Designing an antibody Fv against a Shewanella STAS domain

The target is a STAS domain-containing protein from Shewanella, possibly just one domain of it. The binder is an antibody Fv with heavy (HC) and light (LC) chains, each numbered sequentially.

Target: MSKDAIGFGSELTIRNIQDAHHLLSDKLHQNQPLVLDLSGLIKADTAGAQLLFLTYLHCQQQAIPLHWLGTSPELAGQLAALGIMIPGLGSEQ

Starting binder: VH: QVQLQESGPGLVKPSETLSLTCTVSGGSVSSNDSSWIRQPPGKGLEWIGYISPSGSTNYNPSLKSRVTISVDTAKNQFSLNLNSVTAADTAVYYCARGAIILYGTKILQSALNVWGQGTPVTVSS VL: DIVMTQSPLSLPVTPGEPASMSCRSSQSLLNSNGVNLLDWYLQKPGQSPQLLIYLASFRVSGVSDRFSGSGSGTNFTLKISRVEAEDVGVYYCMQSFQSTRTFGPGTKVDIK

Predicted starting complex, target first:
């Protein structure tokens, strides 16, 4: 796996969504495999969940390999409230 | 948070059409598969069908000739019409919403992660 | 159509003990992406069904880790490591391998 996993620190919320968006956009323009490290994420809101979903859709559309690292029960709950599930995000297998 | 609520008449006469509506709140009816399921008294769950965001429908083969599922995006609702009902159509009717599952690079839609409370329908002469 | 069967149909349990139930399909539910399109639902008395496990083995966020799903192809198992009173109800499996979904007949779990 790439050593260049992208993390967002302890939160992915409306408060930092523009910075998170810029970070992801810069990586996505490189059209390289993307690895997201979500393991340190303590806070998430609807904006954070929507950003991750849109990133996934972009990667699928552009055939960019995308991988997730770690678990985040809080983010999994926010995604589920939107009707979105990521296998293994809420707890380890 | 997405919520679903069934509405419609609780009593329908034999040979008539059963019409139910499911109202979606906290999300768009256009983003996920919309499903109907029923449960006759004392029996198990029977899948009726779903409509996809693209408008594609899939129905239980035993009901297909009598079933129509449709979407009203302006009202954020989806509906069930079941024609020519008999006593065998007496059941609790549930609406449910398919989850968008992000599996590796694939998007799947299948698991029913949000359900309405159910509405009882009796077919009686 | 894919026929789903479940066994046992009735499962009396003792609180604190493990419980296990099975679901079988008439055709493989393993798709071309290596995913088993099999979900588990619990319907507690007087309630709507709720999703517990999806894709054979993944718990929905908020579902107790006492629940685990396993299996592949045509044979699937749901286990409860230590039964609690709130686990009473009917457990259904559902296949989504075909666009025409089918539920199993259910396993009714009751306290002895």
């Amino acid at each position: 796996m790439s050593k260049d996993a992208i993390g967002f620190g302890s939160e992915l919320t409306i408060r930092n969504i523009q910075d998170a968006h810029h970070l992801l956009s810069d990586k996505l323009h490189q059209n390289q495999p993307l690895v997201l490290d979500l393991s340190g994420l303590i806070k998430a809101d609807t904006a954070g969940a929507q950003l991750l979903f849109l990133t996934y859709l972009h990667c699928q559309q552009q055939a960019i390999p995308l991988h997730w690292l770690g678990t985040s029960p809080e983010l999994a709950g926010q995604l589920a409230a939107l009707g979105i599930m990521i296998p293994g995000l809420g707890s380890e297998q | 948070q997405v919520q679903l609520q069934e509405s419609g008449p609780g009593l329908v006469k034999p040979s008539e059409t059963l019409s139910l509506t499911c109202t979606v709140s906290g999300g768009s009816v256009s983003s996920n598969d919309s499903s109907w399921i029923r449960q006759p008294p004392g029996k198990g769950l029977e899948w009726i069908g779903y409509i996809s965001p693209s408008g594609s429908t899939n129905y239980n083969p035993s009901l297909k000739s009598r079933v129509t599922i449709s979407v009203d995006t302006a009202k954020n609702q989806f509906s069930l019409n079941l024609n020519s009902v008999t006593a065998a159509d007496t059941a609790v009717y549930y609406c449910a919403r398919g989850a968008i599952i992000l599996y590796g690079t694939k998007i799947l839609q299948s698991a029913l992660n949000v359900w309405g409370q159910g509405t009882p329908v009796t077919v009686s002469s | 159509d894919i026929v789903m069967t479940q066994s046992p149909l009735s499962l009396p349990v003792t609180p604190g003990e493990p419980a296990s139930m099975s679901c079988r399909s008439s055709q493989s539910l393993l798709n071309s992406n290596g995913v088993n399109l099999l979900d588990w639902y619990l319907q507690k008395p007087g309630q709507s069904p709720q999703l517990l496990i999806y894709l054979a083995s993944f718990r929905v966020s908020g579902v107790s880790d006492r629940f685990s799903g396993s299996g592949s192809g045509t044979n699937f198992t749901l286990k409860i490591s230590r039964v609690e009173a709130e686990d009473v109800g009917v457990y259904y499996c559902m296949q989504s391998f075909q666009s025409t979904r089918t539920f199993g007949p259910g396993t009714k779990v009751d306290i002895k």

The site spans helical target residues, including Phe53, Tyr56, Gln60 and Ala80 to Leu82, and a loop running from Gly83 to Gln93. Initially, CDR-H3 pairs backbone to backbone with Gly83 and Met85 and reaches across to Tyr56, while the LC packs around Met85 and Pro87. Residues marked HC or LC are the binder's; all others are the target's.

All structures and binding effects here are computed and would need confirming by experiment. Each variant is compared with the parent, the best design up to that point.

1. What does HC K106L do to the strength of the complex? Prediction: nothing notable, so the parent stays. HC Lys106, in CDR-H3, hydrogen-bonds to Tyr56 through its backbone. Leucine only grazes Tyr56, while the HC Thr105 backbone gains a bond to Gln60. The lysine's charge appears dispensable.

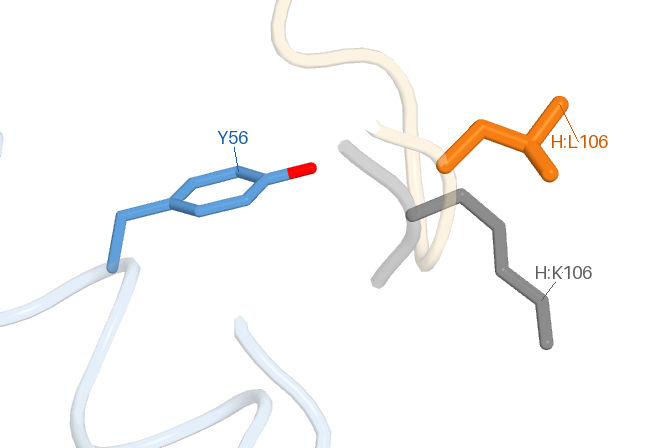
HC K106L beside Tyr56, with the old side chain in gray, the new one in orange and the target in blue. Only one of the repeated predictions is pictured each time, with dashes for its possible hydrogen bonds; the discussion ignores those that don't recur across predictions.

2. If HC S31R + K106L went into the binder, would the complex be more or less stable? Prediction: about equally stable, and neither swap is kept. In CDR-H1, HC Ser31 has no lasting target contact, and arginine merely brushes Leu82. HC Leu106 retains the backbone bond to Tyr56, and HC Thr105 again bonds to Gln60. Neither new side chain finds much to hold.

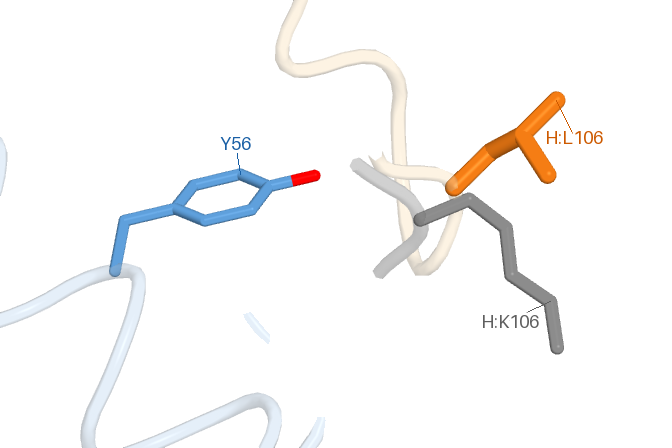
HC K106L next to target Tyr56.

3. Is HC K106L + I107T with LC V35I + V60A an improvement or a regression? Prediction: neither; it binds on par, and the parent stands. HC Ile107 packs against Tyr56 and Gln60, whereas threonine hydrogen-bonds to both and still packs on Tyr56. HC Leu106 and LC Ala60 lose touch with the target, and LC position 35 never reaches it. Neighbouring CDR-H3 contacts with Phe53, Tyr56 and Ile84 also lapse, so gains and losses may cancel.

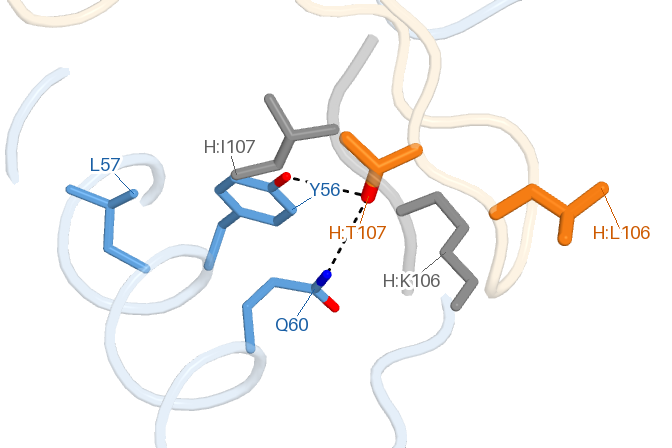
HC I107T + K106L with target Tyr56, Leu57 and Gln60.

4. Would the binder bind better or worse after HC L102F with LC Y54W? Prediction: far worse, and both are dropped. HC Leu102 nestles among Phe53, Tyr56, Ile84 and Ile86, and framework LC Tyr54 lies against Met85 and Pro87. The variant cannot be placed reliably on the target. Larger rings may crowd these spots, but neither swap can be blamed alone.

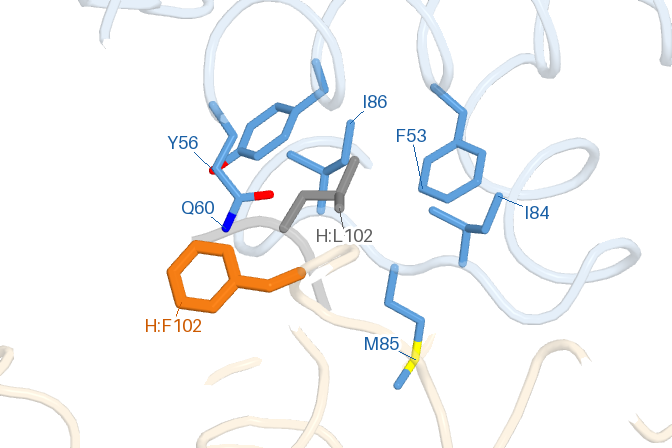
HC L102F, laid onto the parent's pose, among target Phe53, Tyr56, Gln60 and Ile84 to Ile86.

5. What does HC Y103Q with LC L55P do to the strength of the complex? Prediction: it weakens it greatly, so the parent remains. HC Tyr103 packs on Pro87 and bonds to Tyr56 through its backbone; LC Leu55 only skims Pro87. No dependable pose emerges for the variant. Losing the aromatic face against Pro87 could be responsible, as could proline distorting CDR-L2.

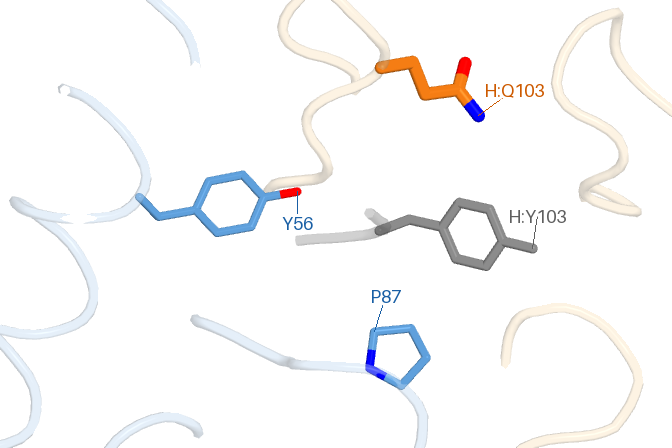
HC Y103Q, laid onto the parent's pose, with target Tyr56 and Pro87.

6. With HC S31R + G104E + T105G + K106L, would the complex be more or less stable? Prediction: more stable, and this becomes the parent. HC Glu104 gives up glycine's backbone bond to Tyr56, while HC Gly105 makes one where threonine only brushed the surface. HC Leu106 keeps its bond, and HC Arg31 has no steady contact. Since S31R + K106L was neutral, the gain probably involves positions 104 and 105, perhaps by resettling the loop tip.

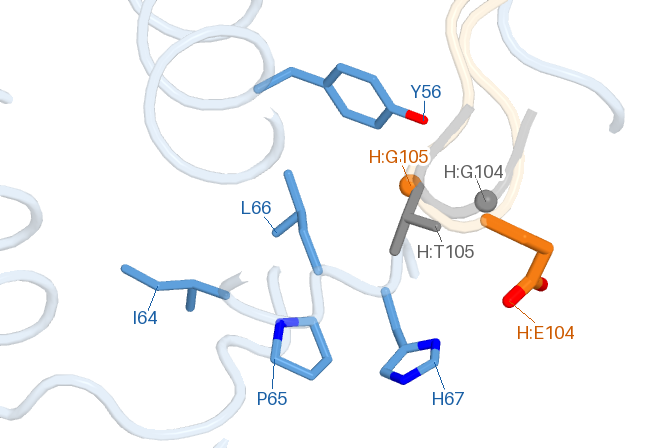
HC T105G + G104E near target Tyr56 and Ile64 to His67.

7. Is HC N113D an improvement or a regression? Prediction: a large improvement in binding, and it is carried forward. At the base of CDR-H3, HC Asn113 packs on Met85, which aspartate hardly reaches. The gains lie elsewhere: HC Val2 packs on Ala81, and HC Arg31 packs on Leu82 and hydrogen-bonds to its backbone. The effect looks indirect, with the new negative charge possibly steadying the loop base and reseating the HC.

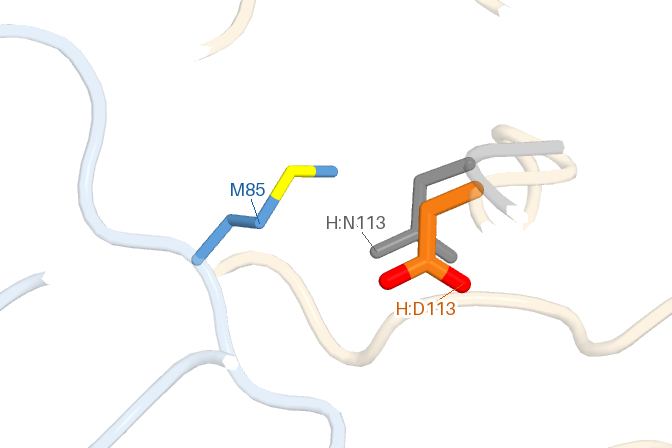
HC N113D beside target Met85.

8. Would the binder bind better or worse after HC G26D + I107T? Prediction: neither, it should be similar, and the parent is unchanged. HC position 26, in CDR-H1, only grazes Ala81 either way. HC Thr107 trades packing on Tyr56 and Gln60 for a hydrogen bond to Gln60, which the HC Gly105 backbone now also bonds. This partly polar patch seems to accept either kind of contact.

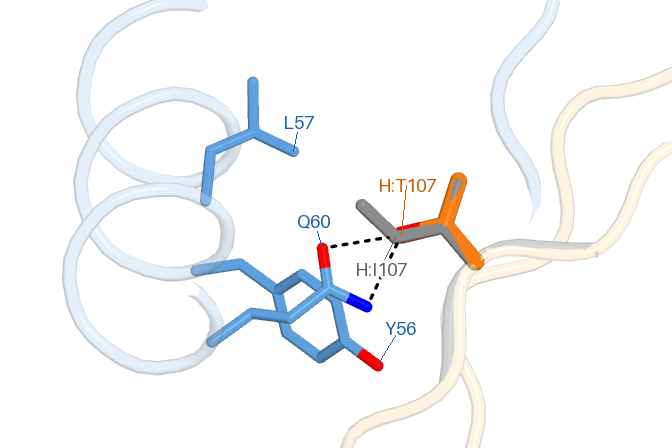
HC I107T with target Tyr56, Leu57 and Gln60.

9. What does HC S34W with LC Y54T do to the strength of the complex? Prediction: it strengthens it, giving a new parent. HC position 34 has no steady target contact before or after. LC Thr54 abandons tyrosine's packing on Met85 and Pro87, and HC Ile101 leaves Met85. In exchange, LC Val60 packs on Met85, LC Arg59 on Gln93 and HC Arg97 on Gly83. The smaller threonine may let CDR-L2 approach, or tryptophan may brace the HC internally; their contributions cannot be separated.

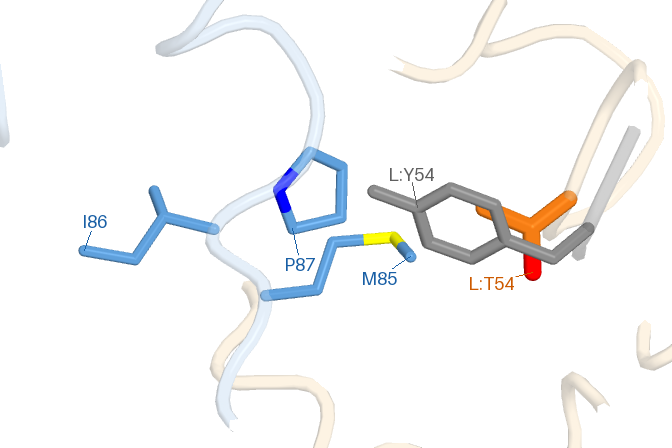
LC Y54T with target Met85, Ile86 and Pro87.

10. If LC V60T went in, would the complex be more or less stable? Prediction: about equally stable, so valine stays. Both side chains pack on Met85 from CDR-L2, and HC Ile101 regains its contact there. Threonine has nearly valine's shape, which presumably matters more here than polarity.

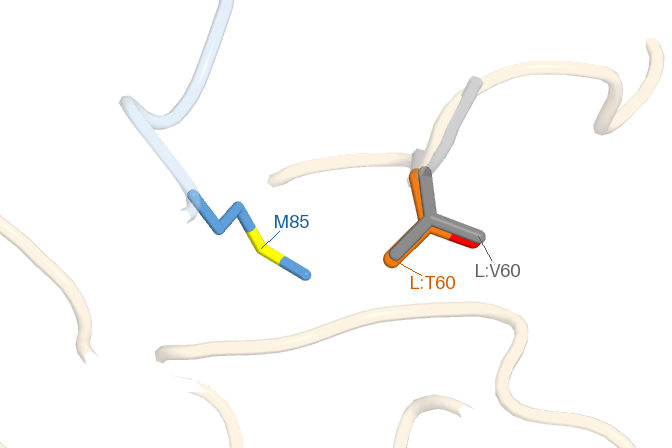
LC V60T against target Met85.

11. Is HC G105T an improvement or a regression? Prediction: a regression in binding, and glycine is retained. The restored threonine only skims Tyr56 and Gln60, and the backbone bond to Tyr56 passes from HC Gly105 to HC Glu104. LC Arg59 also stops packing on Gln93. Threonine's branched side chain may suit this turn poorly, which would fit the gain in variant 6.

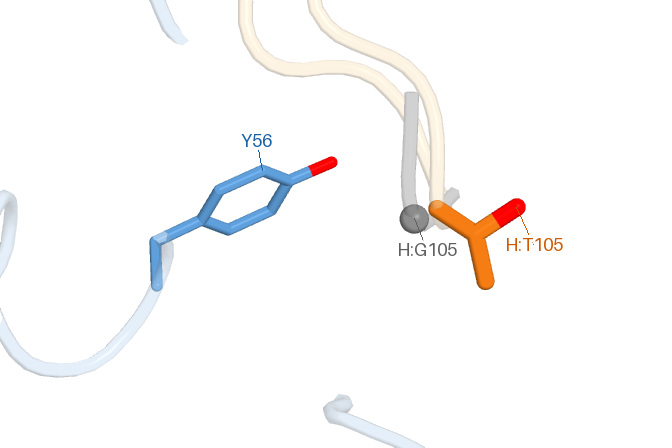
HC G105T near target Tyr56.

12. Would the binder bind better or worse after HC I100T? Prediction: much the same, so the parent holds. Like isoleucine, threonine packs on Ile84 and pairs its backbone with Gly83 and Met85, although HC Arg31 loses its bond to Leu82. A compact, branched side chain apparently suffices in this strand-like stretch of CDR-H3.

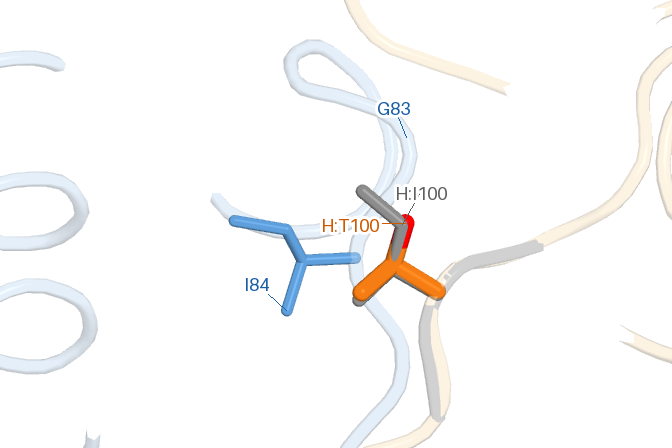
HC I100T with target Gly83 and Ile84.

13. What does HC R31F + G105T do to the strength of the complex? Prediction: it weakens it greatly, and neither is kept. HC Phe31 replaces arginine's bond to the Leu82 backbone with packing on Phe53, Leu82 and Ile84. HC Thr105 again cedes the Tyr56 bond to HC Glu104, and LC Arg59 loses its bond to Glu92 and packing on Gln93. The drop exceeds that of G105T alone, suggesting that phenylalanine adds to the cost despite its new hydrophobic contacts.

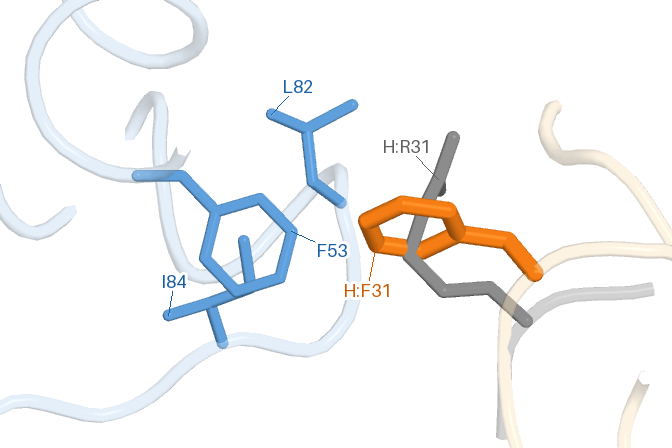
HC R31F with target Phe53, Leu82 and Ile84.

14. With HC G105P, would the complex be more or less stable? Prediction: about equally stable, and the parent stays. Proline only brushes Tyr56 and Gln60. Backbone bonds to Tyr56 vanish at HC positions 103 and 105, and one appears at HC Glu104. Neither glycine's flexibility nor its bond seems essential, then. Glycine and proline both suit turns, which may be what sets them apart from threonine.

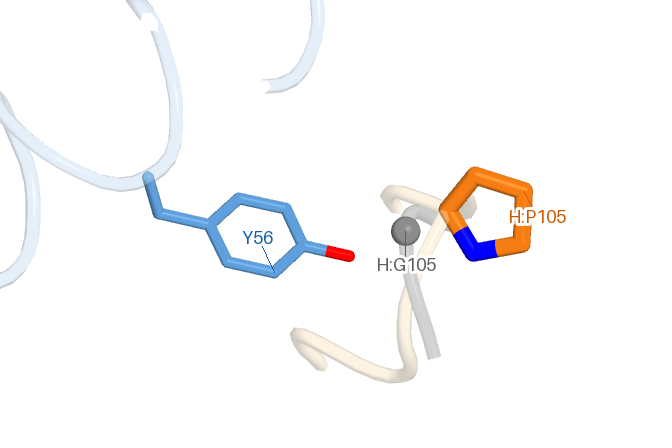
HC G105P near target Tyr56.

15. Is HC I100W an improvement or a regression? Prediction: a large regression in binding, so isoleucine remains. Tryptophan preserves the backbone pairing and the Ile84 packing, so its own contacts do not explain the fall. Elsewhere, HC Ile107 gains Leu57, but HC Arg31 loses Leu82, HC Ala99 loses Met85 and LC Arg59 loses Glu92. The bulky ring may push the binder slightly out of place.

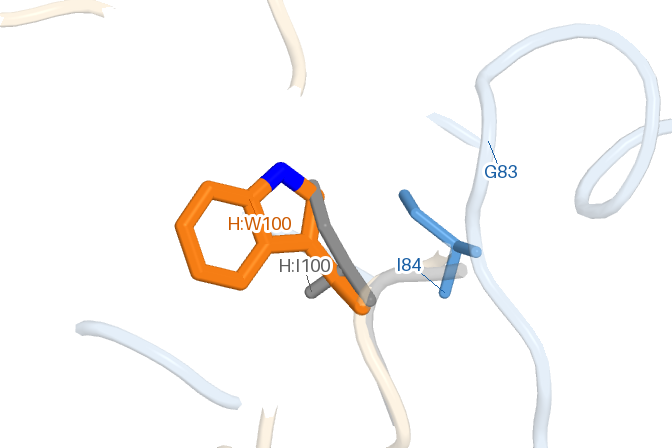
HC I100W with target Gly83 and Ile84.

The best design overall is variant 9, which carries HC S31R + S34W + G104E + T105G + K106L + N113D and LC Y54T. It has a confidently modelled interface and is predicted to bind far better than the starting design.

Final binder: VH: QVQLQESGPGLVKPSETLSLTCTVSGGSVSRNDWSWIRQPPGKGLEWIGYISPSGSTNYNPSLKSRVTISVDTAKNQFSLNLNSVTAADTAVYYCARGAIILYEGLILQSALDVWGQGTPVTVSS VL: DIVMTQSPLSLPVTPGEPASMSCRSSQSLLNSNGVNLLDWYLQKPGQSPQLLITLASFRVSGVSDRFSGSGSGTNFTLKISRVEAEDVGVYYCMQSFQSTRTFGPGTKVDIK

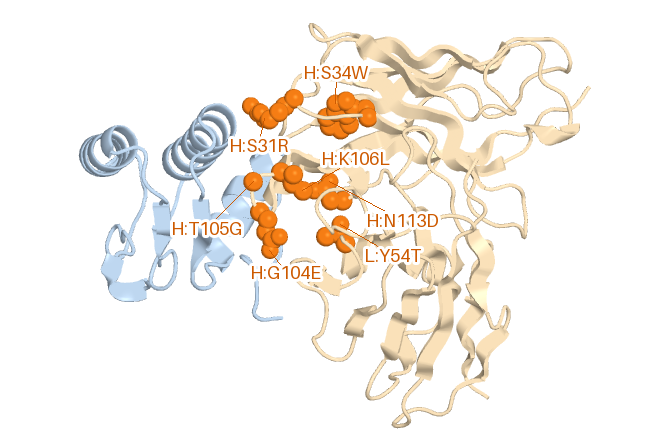
The final complex, with the target in pale blue, the binder in pale orange and side chains that differ from the start as orange spheres.

Against this target, the predictions favor a CDR-H3 whose backbone pairs with Gly83 and Met85, with compact isoleucine or threonine at HC 100. The best design keeps HC Leu102 among Phe53, Tyr56, Ile84 and Ile86, and HC Tyr103 against Pro87, though neither is tested alone. The loop tip by Tyr56 does best with glycine or proline at HC 105, while HC 106 and 107 appear tolerant. Aspartate at HC 113 gives the clearest single gain.

Around that core, HC Arg31, HC Arg97 and LC Arg59 bond to the target backbone at Leu82, Ala80 and Glu92 to Gln93, respectively, and valine or threonine at LC 60 covers Met85. LC Thr54 and HC Trp34 are favored as a pair. The predictions argue against tryptophan at HC 100, threonine at HC 105 and probably phenylalanine at HC 31, as well as the combinations HC L102F with LC Y54W and HC Y103Q with LC L55P.